Designing a minibinder against a Sphingobacterium NTF2 family protein

A lysine stands on a short loop between two strands of the target, a nuclear transport factor 2 family protein from Sphingobacterium. An 80-residue minibinder is modelled against this loop and the surface around it.

Target sequence: MKDQIFKLEKAYWTGMENHDLETVTNLTYFPCVLASKNGPRIMTEDDFKKVFEQAEGMEMKVNKIDDVKFHNASDEVAVIAYRIELMHKVKGEEVISKCACSSTWLKIENTWKCIQHAEADIELE

Starting binder: SLTPEEAELERELRRELIAYLREKGREPMLGGVDLDEVVRDLLEMVMEAMGFNPPNRPPIRDVIAALARKYGLIPPRKKR

Computed backbone of the complex, before any changes:
């Protein structure tokens, strides 16, 4: 289960990197709960589409995912946490950052979907 | 020309850049760079970075680090 959920988490990030709305939408349960330093949000599918439209032309890449933690609360509920290093291209420059992330996945009709994601910035060392 | 809000952000970023460099053991004016030019470039980078959606927005400290590397004020980052 851990390897399956980690593959889905990576596929989600790959979808974000590629601006692949269809892939990310298919992996998300709507409404989806998000949390970050900018506060909590409940995201509908329409909200998600607007985020992808606003991100047009912006480049973000995943450099590394490590320190993976996993907890299956049941056969239908899995929680993954990990550290991620991201690169954002800003005025042609690579900006490197790190976050601690968590995601909750729910199995619905034999399909896993992300129902919650949270991020906390961490310092680079 | 800058809006009052942008000018205030620019002043704040100047202070943060100087503090960052001192934390890294670097002199702000070494290497012959024009600090006013560096700070204006930093302001523009930060404003562009603010266009990313939270929570996916890079932290300002990481933008400062990238800017400092661009101008040779700190060493290049090793390839991963």
């Amino acid at each position: 289960m851990k390897d399956q959920i980690f593959k889905l988490e990576k596929a989600y990030w790959t979808g974000m990197e590629n601006h692949d709305l269809e892939t990310v939408t298919n992996l998300t349960y709507f409404p989806c709960v998000l949390a970050s330093k900018n506060g909590p949000r409940i995201m509908t599918e329409d909200d998600f589409k607007k985020v992808f439209e606003q991100a047009e032309g912006m480049e973000m890449k995943v450099n590394k995912i490590d320190d993976v933690k996993f907890h299956n609360a049941s056969d239908e509920v899995a929680v993954i946490a990990y550290r991620i290093e991201l690169m954002h291209k800003v005025k042609g420059e690579e900006v490197i950052s790190k976050c601690a992330c968590s995601s909750t996945w729910l199995k619905i009709e034999n399909t896993w979907k992300c129902i919650q994601h949270a991020e906390a910035d961490i310092e680079l060392e | 020309s800058l809006t009052p809000e942008e000018a205030e952000l620019e002043r704040e970023l100047r202070r943060e850049l100087i503090a960052y460099l001192r934390e890294k053991g670097r002199e702000p004016m070494l290497g012959g760079v024009d600090l006013d030019e560096v700070v204006r470039d930093l302001l523009e980078m930060v404003m562009e970075a603010m266009g990313f959606n939270p929570p996916n927005r890079p932290p300002i400290r990481d933008v400062i680090a990238a800017l400092a590397r661009k101008y040779g004020l700190i060493p290049p980052r090793k390839k991963r």

Nothing here is measured in a lab: every structure is computed, and every effect is judged from a prediction. Each variant is made from the current lead, the best design so far, and compared with it. Replacements are always in the binder.

1. Problem: Binder E44, in helix 3, lies against that lysine, target K91, and forms a salt bridge with it. Evaluate the effect of E44D on affinity. Solution: Predicted affinity decreases, so the starting design remains the lead. D44 still touches K91, but its salt bridge is gone, as is the one from binder D41. Aspartate keeps the charge but is one carbon shorter, which probably leaves it poorly placed to pair with the lysine.

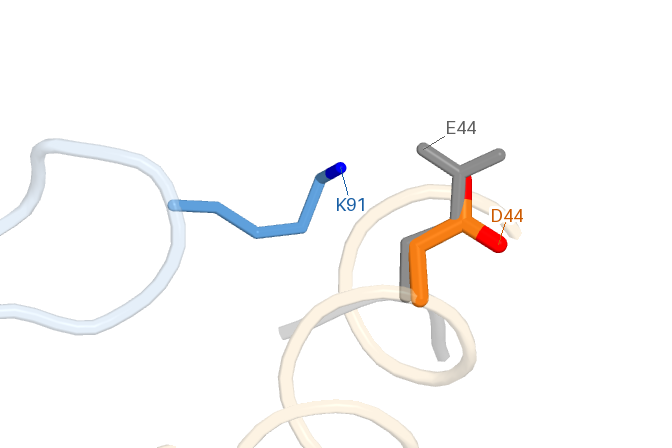
E44D beside target K91, with the old side chain in gray, the new one in orange and target residues in blue. Only one of the repeated predictions is pictured each time, with dashes for its possible hydrogen bonds; the description keeps to bonds found in a majority of the models.

2. Problem: Binder D62, in helix 4, rests on the target strand at I96 and S97. What's the verdict on D62N? Solution: Favourable: predicted binding improves, and this variant becomes the lead. N62 hydrogen-bonds to target S97 and the backbone of I96, and touches L124. A short, neutral amide probably suits this spot because it fills the same space as aspartate while also being able to donate hydrogen bonds.

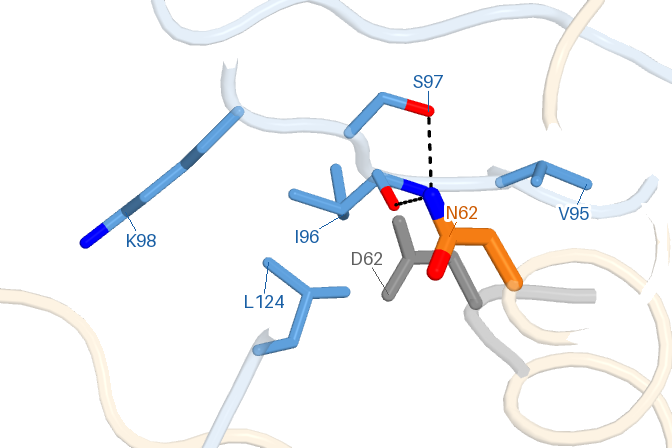
D62N with target V95, I96, S97, K98 and L124.

3. Problem: Binder R61, in helix 4, grazes target E123, and R80, at the end of the tail, grazes target K64. True or false: R61W/R80Y strengthens binding. Solution: False; predicted binding gets much weaker, and the lead stands. Neither aromatic ring finds a lasting contact. Losing positive charge near the acidic E123 may matter, but such faint contacts hardly explain so large a drop, and the two replacements cannot be judged separately.

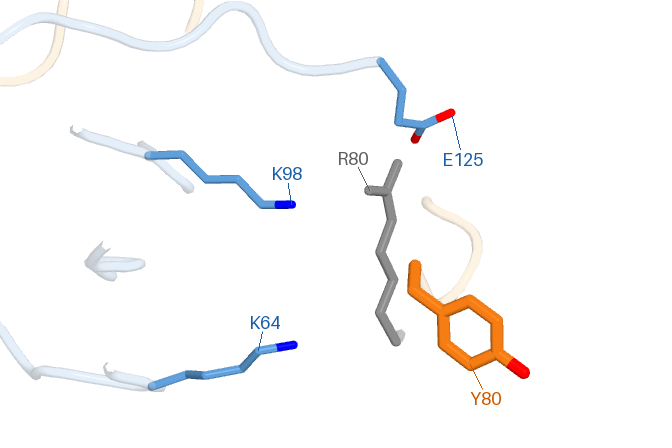
R80Y with target K64, K98 and E125.

4. Problem: Binder D41, in helix 3, forms a salt bridge with target K91. Does D41R improve binding, or is it a liability? Solution: Neither; it is predicted to be neutral, and the lead keeps D41. R41 hydrogen-bonds to the K91 backbone and pairs with target E93, while binder E44 loses its hold on K91. This part of the target offers both charges, so the reversal seems to trade one set of interactions for another of similar worth.

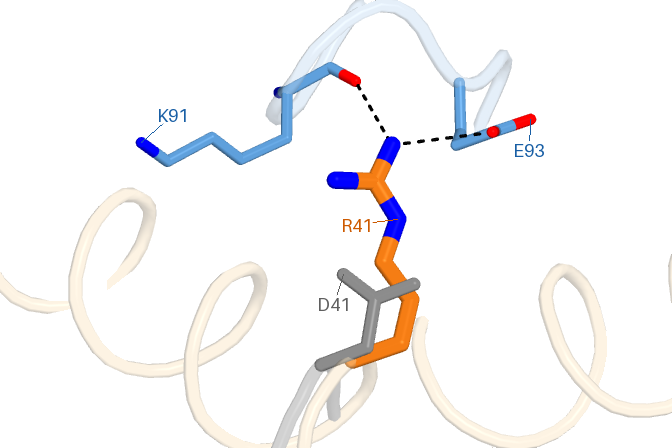
D41R with target K91 and E93.

5. Problem: In the binder's tail, R77 forms a salt bridge with target E85 and leans on I96, while K79 has no lasting contact. Evaluate the effect of R77Y/K79N. Solution: Predicted affinity increases, and both replacements join the lead. Y77 hydrogen-bonds to E85 and lies against both E85 and I96, and N79 hydrogen-bonds to target K64. Tyrosine may suit this mixed patch, and removing a lysine near K64 may ease repulsion, but the gain belongs to the pair.

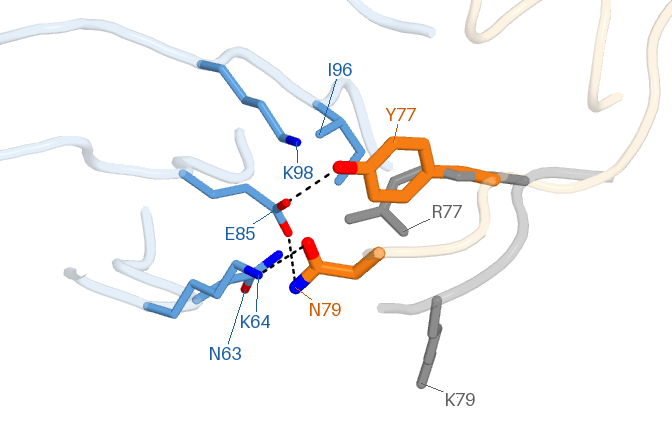
R77Y/K79N with target N63, K64, E85, I96 and K98.

6. Problem: Binder N62 hydrogen-bonds to target S97 and the I96 backbone. What's the verdict on N62F? Solution: Unfavourable, with much weaker predicted binding, so N62 stays. The ring touches target I96, S97, D121 and L124, but it cannot make the amide's hydrogen bonds. The added surface apparently fails to repay covering polar groups that are left without a partner.

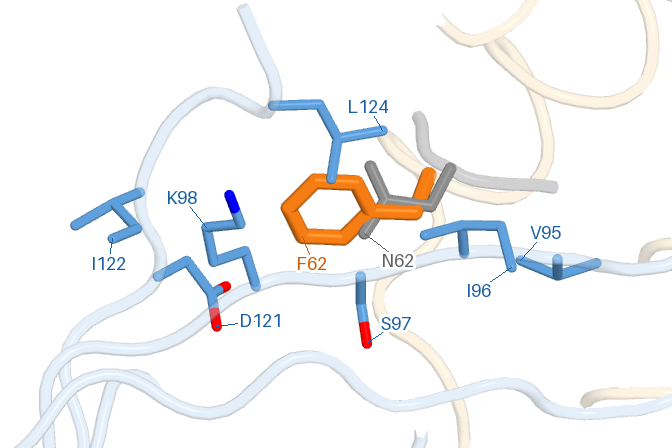
N62F with target V95, I96, S97, K98, D121, I122 and L124.

7. Problem: Binder N56, in the loop between helices 3 and 4, touches target M58 and hydrogen-bonds through its backbone to H88. True or false: N56D strengthens binding. Solution: False; predicted binding is essentially unchanged, and the lead keeps N56. D56 only brushes M58, and the bond to H88 is no longer seen. Those contacts may contribute little in this design, though the structure offers no clear reason why the change is tolerated.

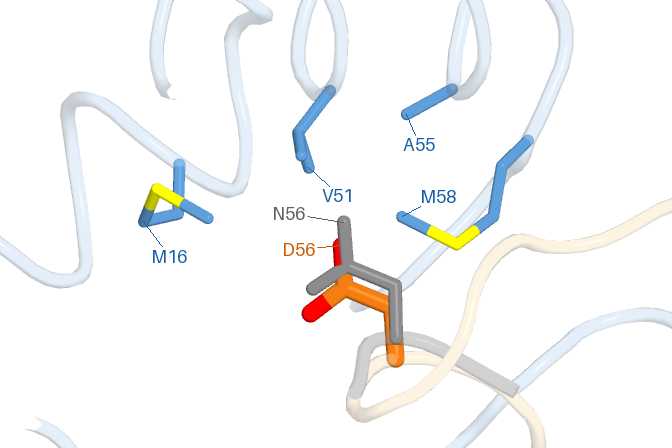
N56D with target M16, V51, A55 and M58.

8. Problem: Binder A66, in helix 4, sits against target V95. Does A66F improve binding, or is it a liability? Solution: It is predicted to be a serious liability, and A66 stays. F66 spreads over target E93, E94 and V95, but the binder shifts position, and its D41 and E44 lose their salt bridges to K91. The helix probably lies too close to the strand to admit a ring without moving.

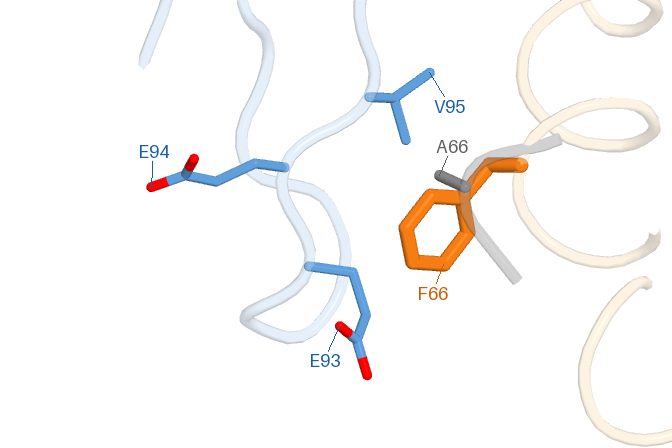
A66F with target E93, E94 and V95.

9. Problem: Binder F52, at the end of helix 3, lies against target M58. Evaluate the effect of F52E. Solution: Predicted affinity decreases sharply, so the lead keeps F52. E52 still touches M58, so the mere presence of a contact does not explain the result. The likely cost lies in exchanging a broad nonpolar ring for a charged group beside a greasy methionine.

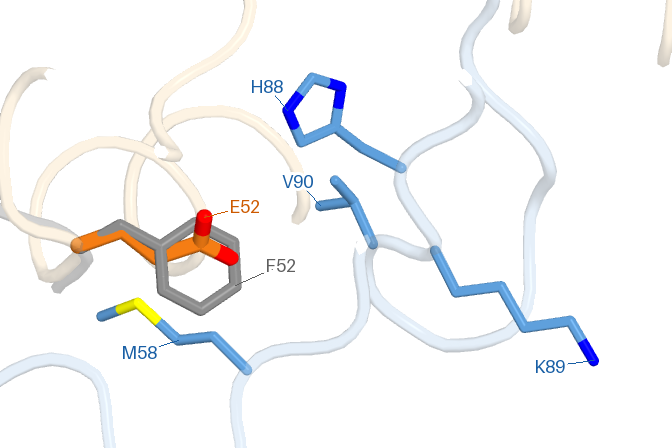
F52E with target M58, H88, K89 and V90.

10. Problem: Binder N53, just after helix 3, touches and hydrogen-bonds to target Q54. What's the verdict on N53G? Solution: Favourable: predicted binding improves, and G53 is carried forward. Glycine scarcely reaches Q54, but its neighbours gain contacts. Binder F52 meets target G57, P55 meets V51, and N56 hydrogen-bonds to the V51 backbone. Glycine allows backbone angles that other residues resist, which may let the loop settle against the target helix.

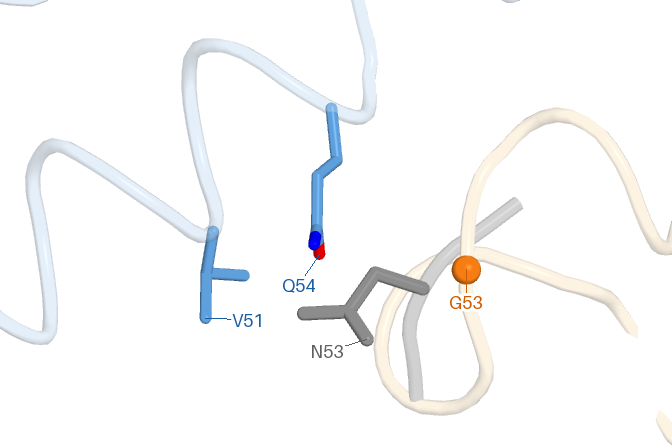
N53G with target V51 and Q54.

11. Problem: In the current lead, binder N62 hydrogen-bonds to target S97. True or false: N62Q strengthens binding. Solution: False; predicted binding gets weaker, and N62 stays. Q62 lies against target I96, S97 and L124 without that hydrogen bond. The amide is the same, so the extra carbon probably carries it past the place where it can pair with the serine.

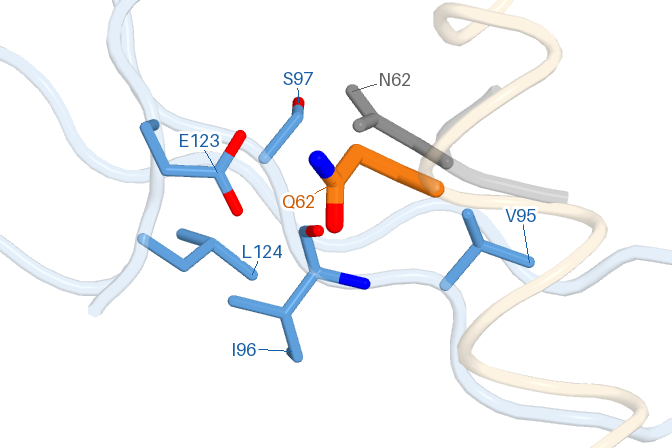
N62Q with target V95, I96, S97, E123 and L124.

12. Problem: Binder P55, in the loop after helix 3, rests on target V51. Does P55Q improve binding, or is it a liability? Solution: It improves predicted binding, and Q55 joins the lead. Glutamine keeps the V51 contact and extends to target R41, while the backbone of binder P54 gains a hydrogen bond to target N38. Longer reach and a less constrained backbone may both help.

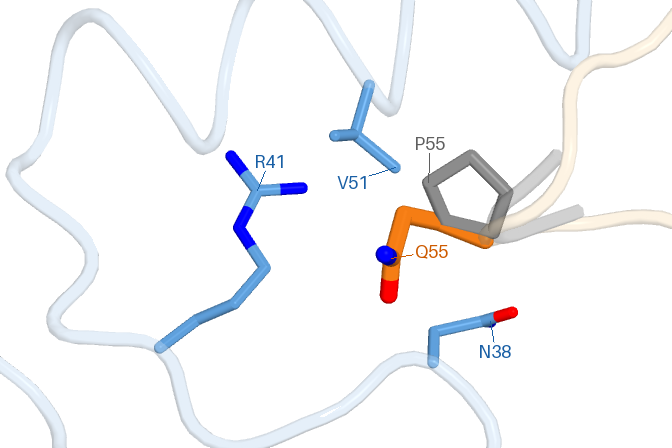
P55Q with target N38, R41 and V51.

13. Problem: Binder P54, in the same loop, hydrogen-bonds through its backbone to target N38. Evaluate the effect of P54S. Solution: There is no discernible effect on predicted affinity, and the lead keeps P54. Serine makes the same bond. Because the contact comes from the main chain, the side chain probably matters little here.

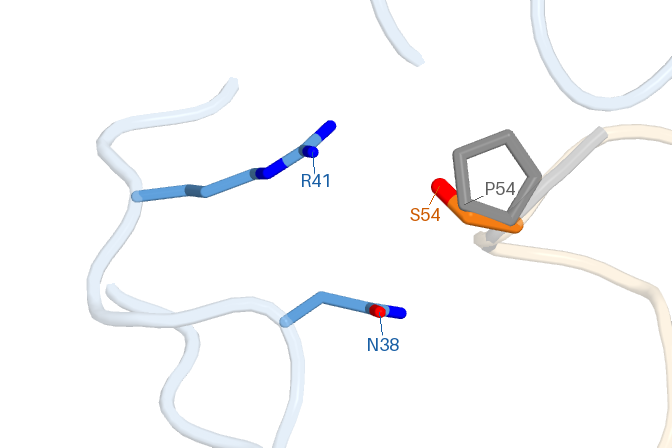
P54S with target N38 and R41.

14. Problem: Binder V63, in helix 4, only just reaches target V95. What's the verdict on V63W? Solution: Unfavourable, with much weaker predicted binding, so V63 stays. W63 presses on target V90 and V95, but binder D41 and E44 lose their salt bridges to K91, and E48 loses its hydrogen bond to the K91 backbone. As with A66F, added bulk seems to disturb the way helix 3 meets the lysine loop.

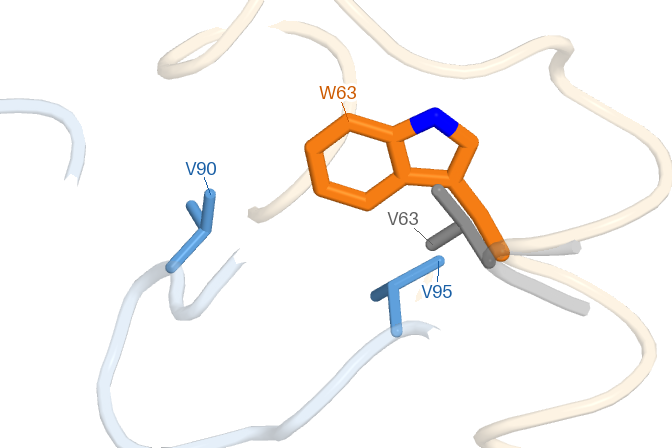
V63W with target V90 and V95.

15. Problem: In helix 4, binder N62 hydrogen-bonds to target S97, and R69 brushes target L124. True or false: N62Y/R69K strengthens binding. Solution: False; predicted binding gets weaker, and neither replacement is kept. Y62 touches target I96, S97 and L124 and hydrogen-bonds to the K98 backbone instead of S97, while K69 has no lasting contact. Binder K24 and R61 lose salt bridges to target E123, and Y77 loses its hydrogen bond to E85. An oversized residue at 62 would fit the earlier variants, but R69K may share the blame.

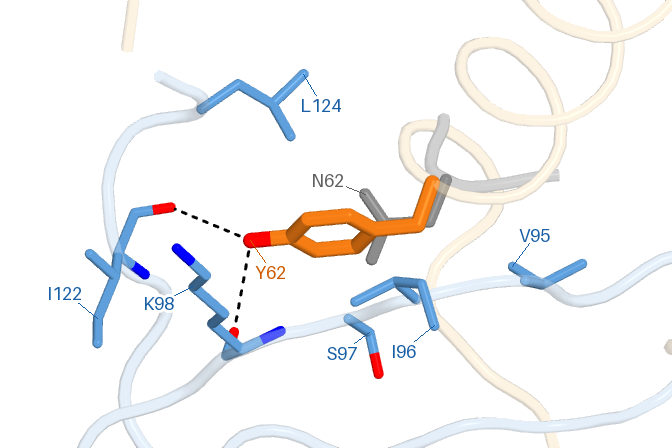
N62Y with target V95, I96, S97, K98, I122 and L124.

16. Problem: Binder K24, in helix 1, forms a salt bridge with target E123, and F52 covers target A55, G57 and M58. Does K24Y/F52T improve binding, or is it a liability? Solution: It is predicted to be a severe liability, and the lead is unchanged. Y24 finds no steady partner, T52 touches only M58, and binder Y77 loses contact with target E85. F52E suggests that giving up the ring is costly, but the lost salt bridge could also contribute.

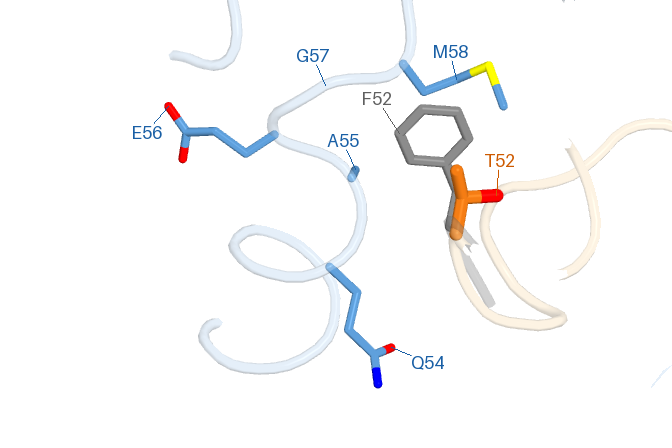
F52T with target Q54, A55, E56, G57 and M58.

The best design is the lead from variant 12, carrying N53G/P55Q/D62N/R77Y/K79N. Its predicted binding is far better than that of the starting design, and its interface is modelled with confidence.

Final binder: SLTPEEAELERELRRELIAYLREKGREPMLGGVDLDEVVRDLLEMVMEAMGFGPQNRPPIRNVIAALARKYGLIPPYKNR

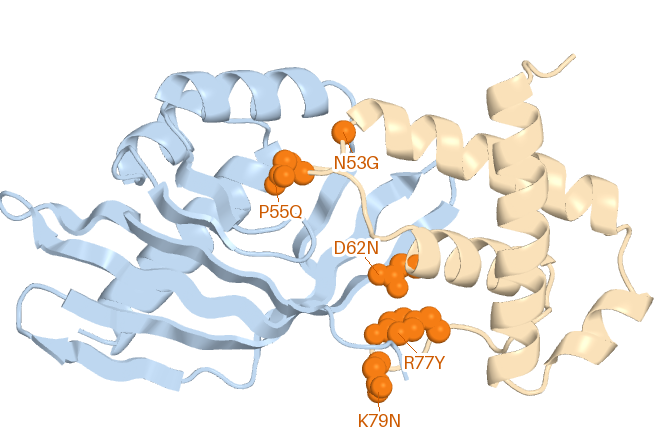
The final complex, with the target in pale blue, the binder in pale orange and the side chains that differ from the start as orange spheres.

The predictions favour a binder that meets target K91 with acidic side chains from helix 3. Glutamate does better than aspartate at binder position 44, E48 holds the K91 backbone, and position 41 accepts either aspartate or arginine. Along the neighbouring target strand, they favour small residues at binder positions 63 and 66, facing V95, and asparagine at 62, where a short, neutral amide pairs with S97.

Over target A55, G57 and M58, the predictions favour keeping binder F52. The loop that follows does best with glycine at 53 and glutamine at 55, and tolerates serine at 54 or aspartate at 56. In the tail, Y77 against target E85 and I96 is favoured together with N79. Binder K24 and R61 pair with target E123, and K70 with E93, though none of these is tested alone.

The changes to avoid, according to the predictions, are shortening E44, giving up the ring at 52, lengthening the side chain at 62, and putting large aromatics at 62, 63 or 66. Those rings touch more of the target, but each comes with the loss of hydrogen bonds or salt bridges that the smaller residue leaves intact.